# Designing a nanobody against a DUF5333 domain-containing protein

The target is a bacterial DUF5333 domain-containing protein: MKTLFASALTAAILAQPVLALEPLAQEKYINDRLIAARIADRVRRTCPSIDGRILYAYGEARKLKSYARKKGYSANEIDAFLDSKPDKKRIYAIAEDYLSRNGATQDDPESYCRIGRAEIEKNTIIGSLLVAK

The starting binder, a nanobody numbered sequentially along its chain: QVQLQESGGGLVQAGGSLRLSCAASERISSFEEMGWYRQAPGKEREFVATINRRGTPDYADSVKGRFTISRDNAKNTVYLQMNSLKPEDTAVYYCAAGRVRGDEFYIYWGQGTQVTVSS

Modelled complex:
């Protein structure tokens, strides 16, 4: 009678994936809104006929922090991410790429006005942070 | 520090009117935007109306056509004229003022004034 190896296959205990939260830098809902806020800030600073909804934007930022807390990020993680220079640099680069791809031209404020008006008209996240005169 | 003082709240019958005032300790021209939020019991503070440095107003859908925001730089005051009041408008109304320096938002709040609309 053959005693065959009962060597356990290495159960890699592939640790049952504990559903770890993705890094904040990869959380789409949060990053999309931070990128949109940066794009809106660039438009309001450059286009003389478009203003930012400053008090509305504050309320939306608070809601975004609340969303992150409910998803399981700690207050310290959230604050560190928002203050992170590497993450700001990445978000700003994405925002500048968006502006460039949509026709923003250095030293042409009207190119930013066209972008801002389009975002407002389409009621995008970017446009919701802006008001045209 | 910046101080905002609300006045003009009170009890009013449905369909009535109130005018809120917000006096600032700094020149209101120094803020990029001023406005009003409100908070009903058990609810989060919600946007009501804003007016920016250029005089452009903005309103929540729930108050559009009934409320009018205005500013008077000489009196250093922002006003909220509230007409056709409904019981749903019952809340503490907070004055707010905002400015941006660099990447930072600076938001200042008043202590609030109670508005109660009875049916």
């Amino acid at each position: 009678m053959k005693t065959l190896f009962a060597s356990a296959l290495t159960a890699a205990i592939l640790a049952q994936p504990v559903l770890a939260l993705e890094p904040l830098a990869q959380e789409k809902y949060i990053n999309d809104r931070l990128i949109a806020a940066r794009i809106a800030d660039r438009v309001r600073r450059t286009c003389p006929s478009i203003d930012g909804r400053i008090l509305y934007a504050y309320g939306e930022a608070r809601k975004l922090k609340s969303y992150a807390r409910k998803k399981g990020y700690s207050a310290n993680e959230i604050d560190a991410f928002l203050d992170s220079k590497p993450d700001k640099k990445r978000i700003y680069a994405i925002a500048e790429d968006y502006l460039s791809r949509n026709g923003a031209t250095q030293d042409d404020p009207e190119s930013y006005c066209r972008i801002g008006r389009a975002e407002i008209e389409k009621n995008t996240i970017i446009g919701s942070l802006l008001v045209a005169k | 520090q910046v101080q905002l003082q609300e006045s003009g709240g009170g009890l009013v019958q449905a369909g009535g009117s109130l005018r809120l005032s917000c006096a600032a300790s700094e020149r209101i021209s120094s803020f990029e935007e001023m406005g009003w939020y409100r908070q009903a019991p058990g609810k989060e503070r919600e946007f009501v109306a804003t007016i920016n440095r250029r005089g452009t107003p903005d309103y929540a859908d729930s108050v559009k056509g009934r409320f009018t925001i205005s500013r008077d730089n000489a009196k250093n005051t922002v006003y909220l004229q509230m007409n056709s009041l409904k019981p749903e408008d019952t809340a503490v109304y907070y004055c707010a003022a905002g400015r941006v320096r660099g990447d930072e938002f600076y938001i200042y709040w008043g202590q609030g004034t109670q508005v109660t609309v009875s049916s």

None of these binders has been made or tested, so every structure and binding outcome is computed rather than measured.

## The binder loops facing target residues 44 to 55 and K133

The predicted outcome of E33V, R54K and G102A together is a large loss of binding. In the starting binder, E33 hydrogen-bonds to the backbone of target I54 and L55, R54 forms a salt bridge with target D51, and the G102 backbone hydrogen-bonds to target R45. The new design cannot be placed reliably on the target, so no single substitution can be blamed. The starting binder remains the running best.

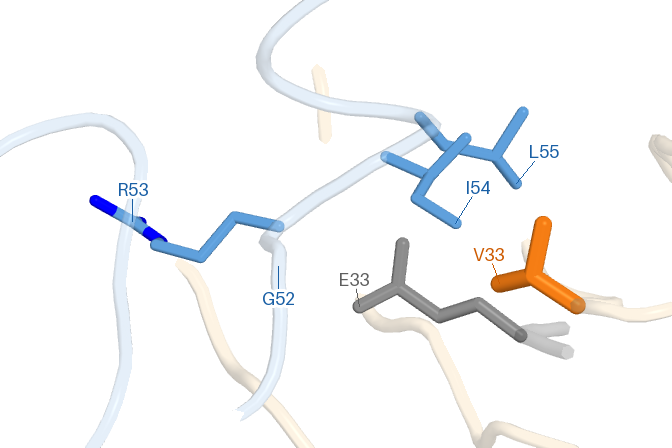
E33V beside target R53, I54 and L55, with the old side chain in gray, the new one in orange and target residues in blue. Here and below, any dashes link polar atoms that lie close in one sampled model; the description keeps to bonds found in a majority of the models.

T56I, V100I and F105H, when placed in the running best, shift predicted binding favorably. Binder I56 rests against target K133, which threonine only grazed, and I100 keeps valine's contact with target I54. Binder position 105 trades packing on target A57 for a hydrogen bond to target R44, while binder E44 gains one to target S66. The credit cannot be divided, and all three substitutions are carried forward.

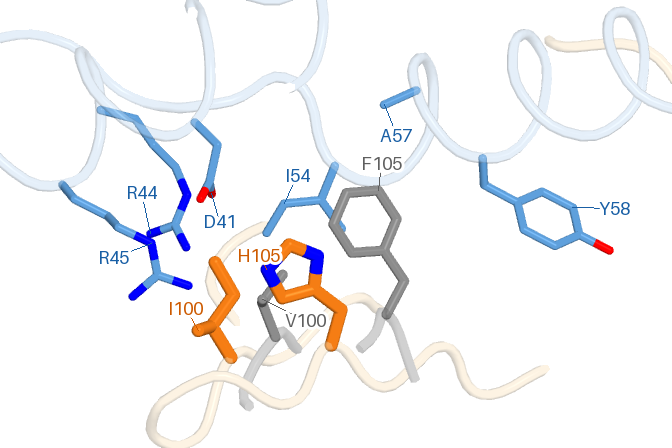
F105H and V100I with target R44, I54, A57 and nearby residues.

With R54N, binding is expected to be worse than that of the running best. The binder's arginine pairs with target D51, hydrogen-bonds to the backbone of target P48 and lies against target K133. The shorter, neutral asparagine only brushes that lysine. Arginine's reach and charge apparently outweigh the cost of sitting near another positive residue, and it stays.

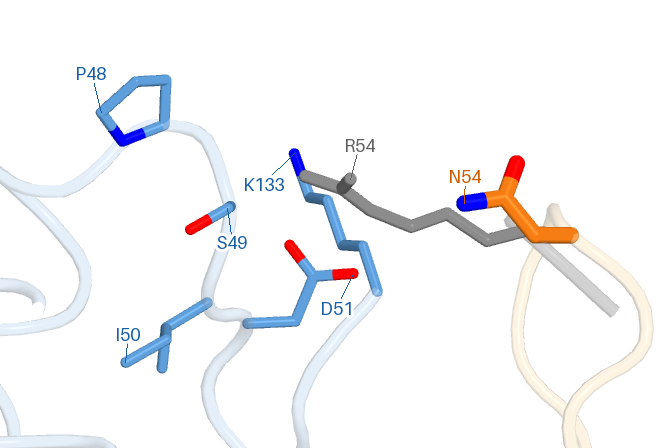
R54N with target P48, D51 and K133.

## The surface around target I54 and L55

Compared with the running best, the G98L design ranks higher for predicted binding. Glycine has no side chain and scarcely reaches target I54 and L55, whereas leucine packs against both, probably filling a gap beside two hydrophobic residues. Binder E32 and E33 give up some packing, and binder D58 gains some on target R53. G98L joins the running best.

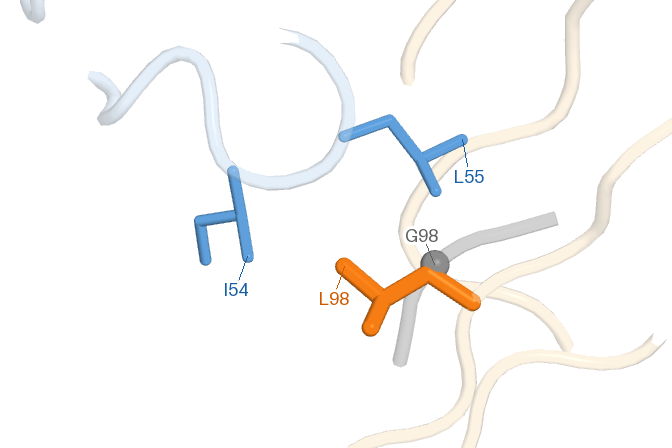
G98L beside target I54 and L55.

The computed outcome of A96G is a large loss of binding. Removing the alanine methyl group nearly ends this position's contact with target L55. Binder Y37 also loses a hydrogen bond to target G59, binder D103 its salt bridge with target R45, and binder W109 its packing on target Y58. Such scattered changes suggest that the methyl helps seat the whole binder, so A96 is kept.

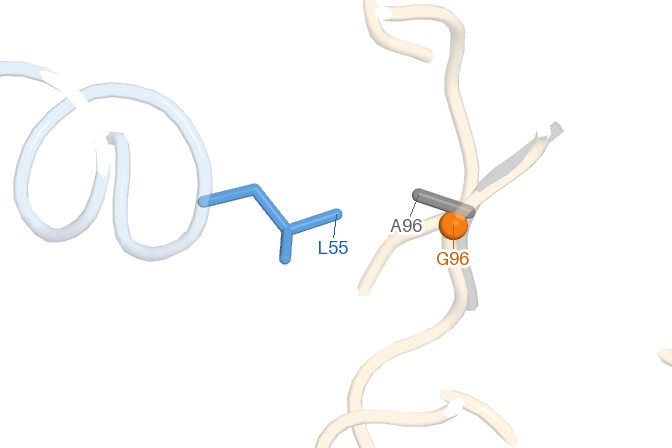
A96G beside target L55.

Placed together in the running best, E33D, L98I and D103T shift modelled binding unfavorably. Binder D33 retains the backbone hydrogen bonds, and I98 still meets target I54 and L55 while adding target Y58. Binder T103, however, cannot form the salt bridge with target R45, and binder I107 and W109 lose their packing on target L55 and Y58, respectively. Any of the three substitutions could contribute, and none is kept.

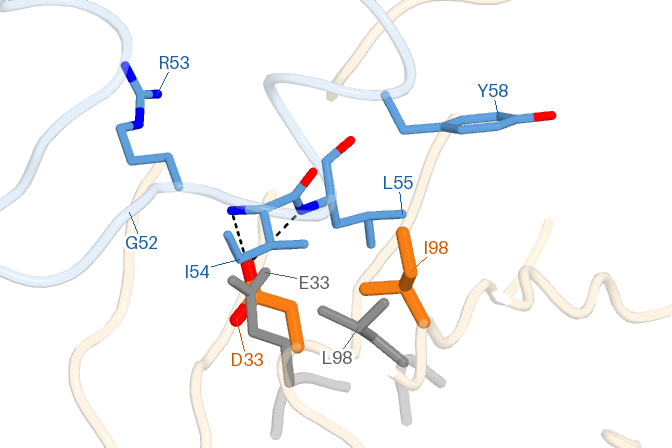
E33D and L98I with target I54, L55 and Y58.

For H105F, predicted binding is better than that of the running best. By this stage the binder's histidine packs on target I54 and no longer hydrogen-bonds to target R44. Phenylalanine, the starting residue, lies against both, and its larger, nonpolar ring plausibly suits the isoleucine and the long arginine side chain. The reversion is carried forward, showing that a substitution adopted in a group is worth testing alone.

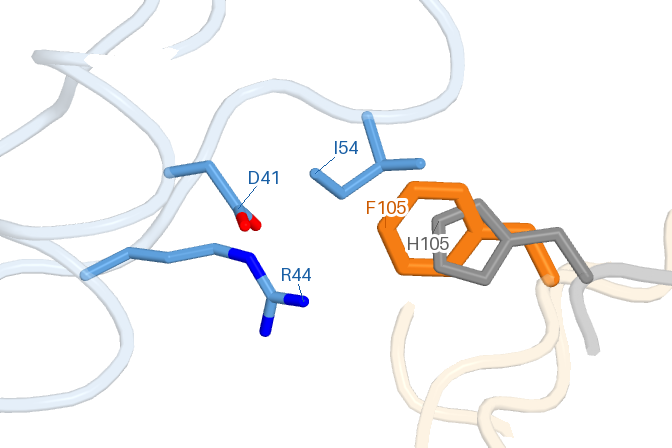
H105F with target D41, R44 and I54.

Set against the running best, the L98I design ranks lower for computed binding. Isoleucine still contacts target I54 and L55, but binder E33 and I107 stop packing on target L55, and binder R45 comes near the similarly charged target R62. The two side chains are the same size, so shape is the likely cause: branching next to the backbone may disturb the neighbors. Leucine stays.

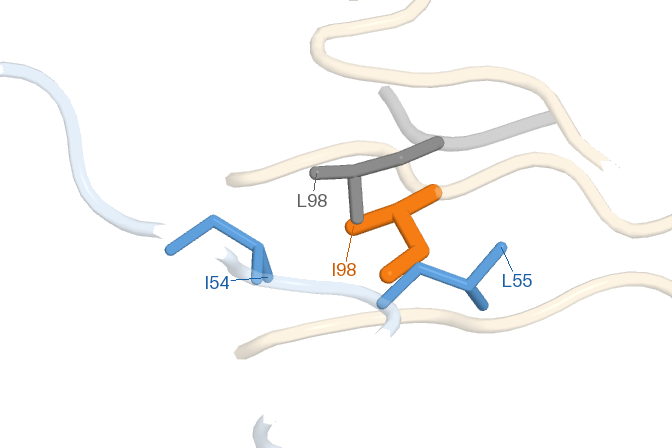
L98I beside target I54 and L55.

The outcome of E33D alone is a large predicted loss of binding. Aspartate keeps the charge and the hydrogen bonds to the backbone of target I54 and L55, but no longer packs on that isoleucine, and binder F105 leaves target R44. With one methylene less, it may make those bonds only by shifting the surrounding fit. E33 is retained.

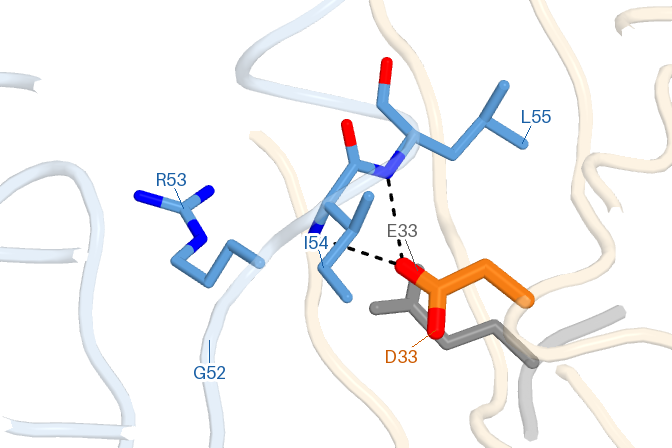
E33D with target G52, R53, I54 and L55.

A96K, when placed in the running best, shifts predicted binding sharply for the worse. The binder's alanine sits against target L55, while the lysine design yields no trustworthy bound arrangement to inspect. A long, charged side chain probably fits poorly beside that leucine. With glycine also disfavored, the position seems to need something small and nonpolar, and alanine stays.

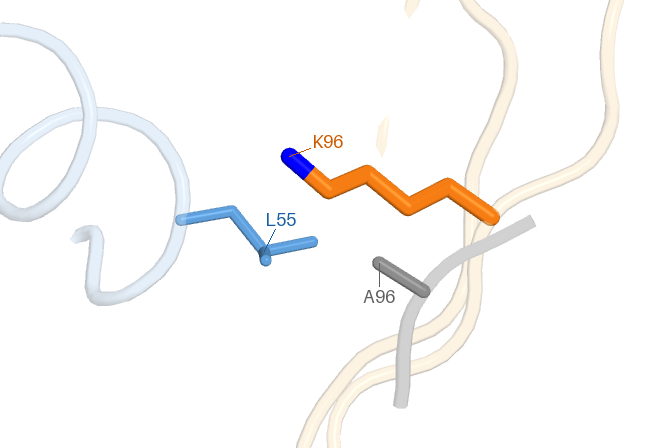
A96K beside target L55.

## The target's C-terminal end

With I56V, binding is expected to be about equal to that of the running best. The binder's isoleucine packs on target K133, whereas the smaller valine only skims target V131 and K133. That packing therefore seems to contribute little. The running best keeps I56.

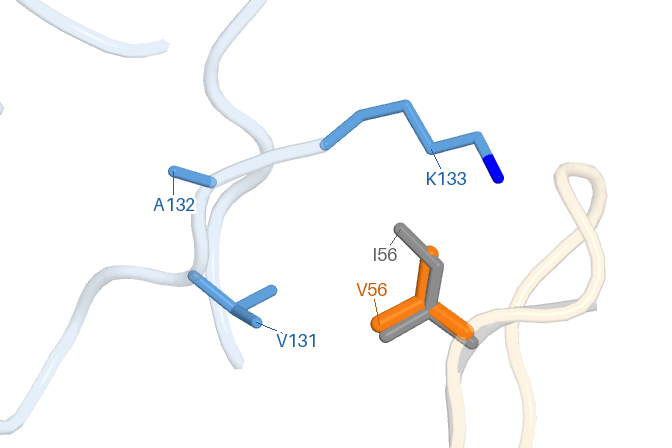
I56V with target V131, A132 and K133.

## CDR3 against target R44, I54 and L55

Benchmarked against the running best, the design with E33D, L98F and I100L ranks far lower for predicted binding. Binder positions 33 and 98 still meet target I54 and L55, and position 100 remains only marginally in touch with target R44. The visible damage falls on the unchanged binder F105, which comes away from target R44 and I54. E33D is already costly alone, so this design says little about the other two substitutions. None is kept.

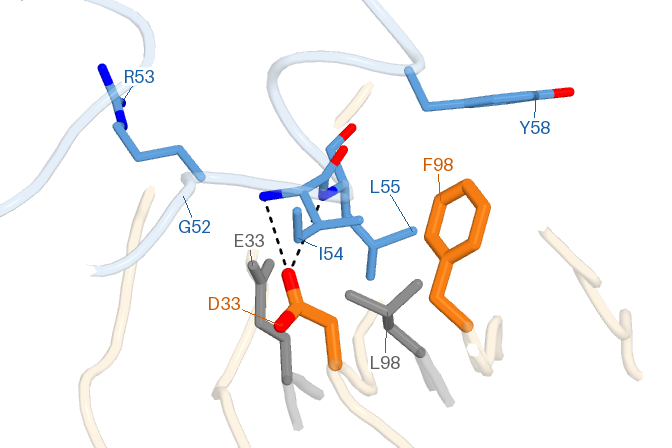
E33D and L98F with target I54, L55 and Y58.

The modelled outcome of L98F alone is a large loss of binding. The ring packs on target I54 and L55 as leucine does, but binder F105 again loses both its contacts, and binder D103 loses its salt bridge with target R45. The extra bulk appears to displace the rest of CDR3, the binder's third binding loop. Leucine remains.

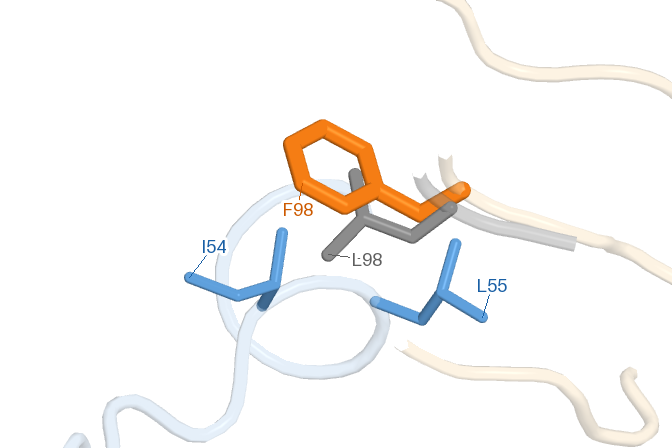
L98F beside target I54 and L55.

## CDR2 and the adjoining contacts

T50P, when placed in the running best, leaves predicted binding about where it was. Proline packs on target L55 just as threonine does, suggesting that the hydroxyl group is dispensable. Binder F47 gains contact with target L55, while binder D58 loses its packing on target R53. The substitution is not adopted.

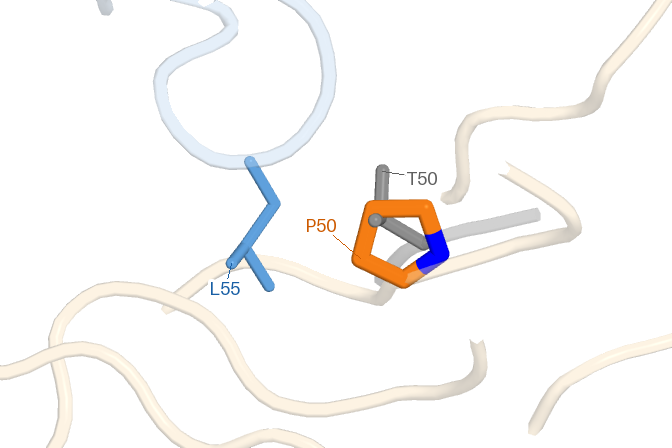
T50P beside target L55.

For P57L, computed binding roughly matches that of the running best. Neither residue makes a lasting contact with the target, which probably explains the indifference. Neighboring binder I56 picks up packing on target V131 without evident benefit, and proline stays.

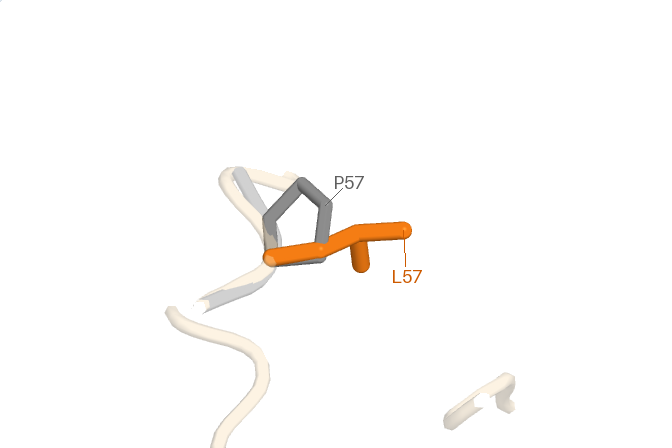
P57L, with no target residue close enough to be drawn.

Compared with the running best, the design with R54G, F105L and I107L ranks lower for predicted binding. Binder G54 gives up all of arginine's contacts with target P48, D51 and K133. Binder L105 keeps target I54 but loses target R44, and binder L107 preserves the packing on target L55 and Y58. The losses at binder position 54 echo R54N, although this design cannot separate the three effects. All three substitutions are dropped.

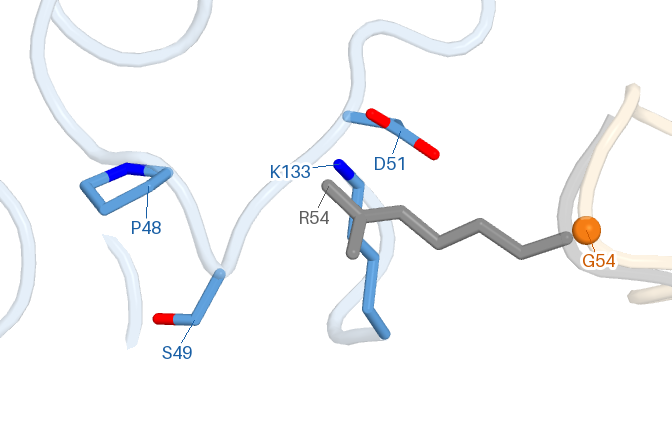
R54G with target P48, S49, D51 and K133.

## The target segment from R53 to L55

The predicted outcome of L98W is a large loss of binding. Tryptophan still contacts target I54 and L55, but binder E33 stops packing on target I54, and binder R54 loses its hydrogen bond to target P48 and its packing on target D51. As with phenylalanine, a large ring seems to fit only at the expense of other contacts. L98 is kept.

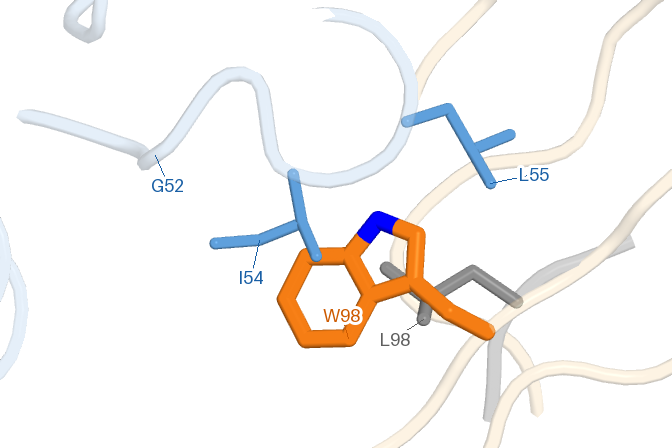
L98W with target G52, I54 and L55.

Introduced into the running best, D58E leaves modelled binding essentially unchanged. Glutamate keeps aspartate's packing on target R53 but loses the salt bridge. Binder E33 gains packing on target R53, and binder I56 on target V131. Either these gains compensate or the salt bridge matters little, and the running best keeps D58.

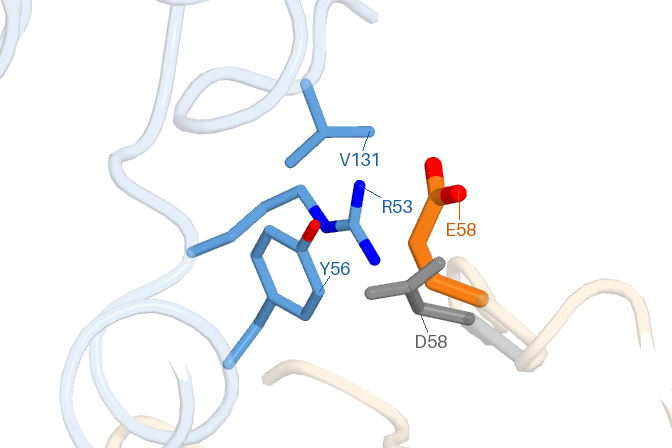
D58E with target R53, Y56 and V131.

## The interface as a whole

The best design overall carries T56I, G98L and V100I, and its predicted binding is far better than that of the starting binder.

Its sequence is: QVQLQESGGGLVQAGGSLRLSCAASERISSFEEMGWYRQAPGKEREFVATINRRGIPDYADSVKGRFTISRDNAKNTVYLQMNSLKPEDTAVYYCAALRIRGDEFYIYWGQGTQVTVSS

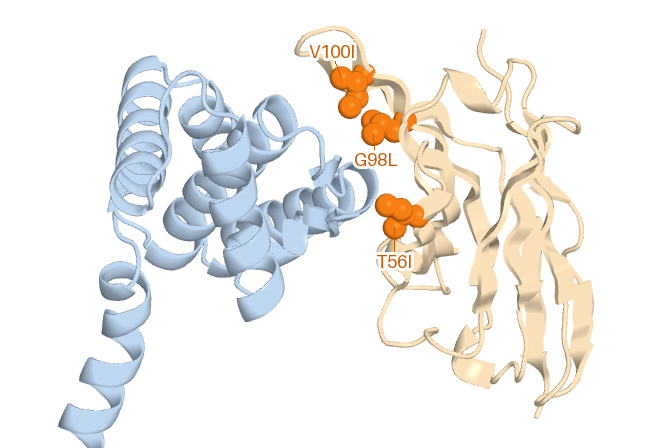
The whole final complex, with the target in pale blue, the binder in pale orange and the side chains that differ from the start as orange spheres.

The predictions favor a binder that fits closely around target I54 and L55. Binder position 98 does best with leucine: glycine seems too small, isoleucine differently shaped, and phenylalanine and tryptophan too bulky. Binder position 96 favors alanine over glycine or lysine, and position 33 favors glutamate over aspartate for meeting the target backbone. Binder Y37 adds hydrogen bonds to the backbone of target L55 and G59, while binder I107 and W109 cover target Y58, though none of these three is varied alone.

On either side of this center, the predictions favor phenylalanine over histidine at binder position 105, against target R44 and I54, and a long, positive arginine at binder position 54, against target D51 and P48. The acidic binder D103 pairs with target R45, but its own contribution is not isolated. Binder positions 50, 56, 57 and 58 tolerate the single substitutions tried. The changes to avoid are those that shorten binder E33 or R54, or that alter the size or shape of binder A96 and L98, where even a conservative substitution can weaken predicted binding.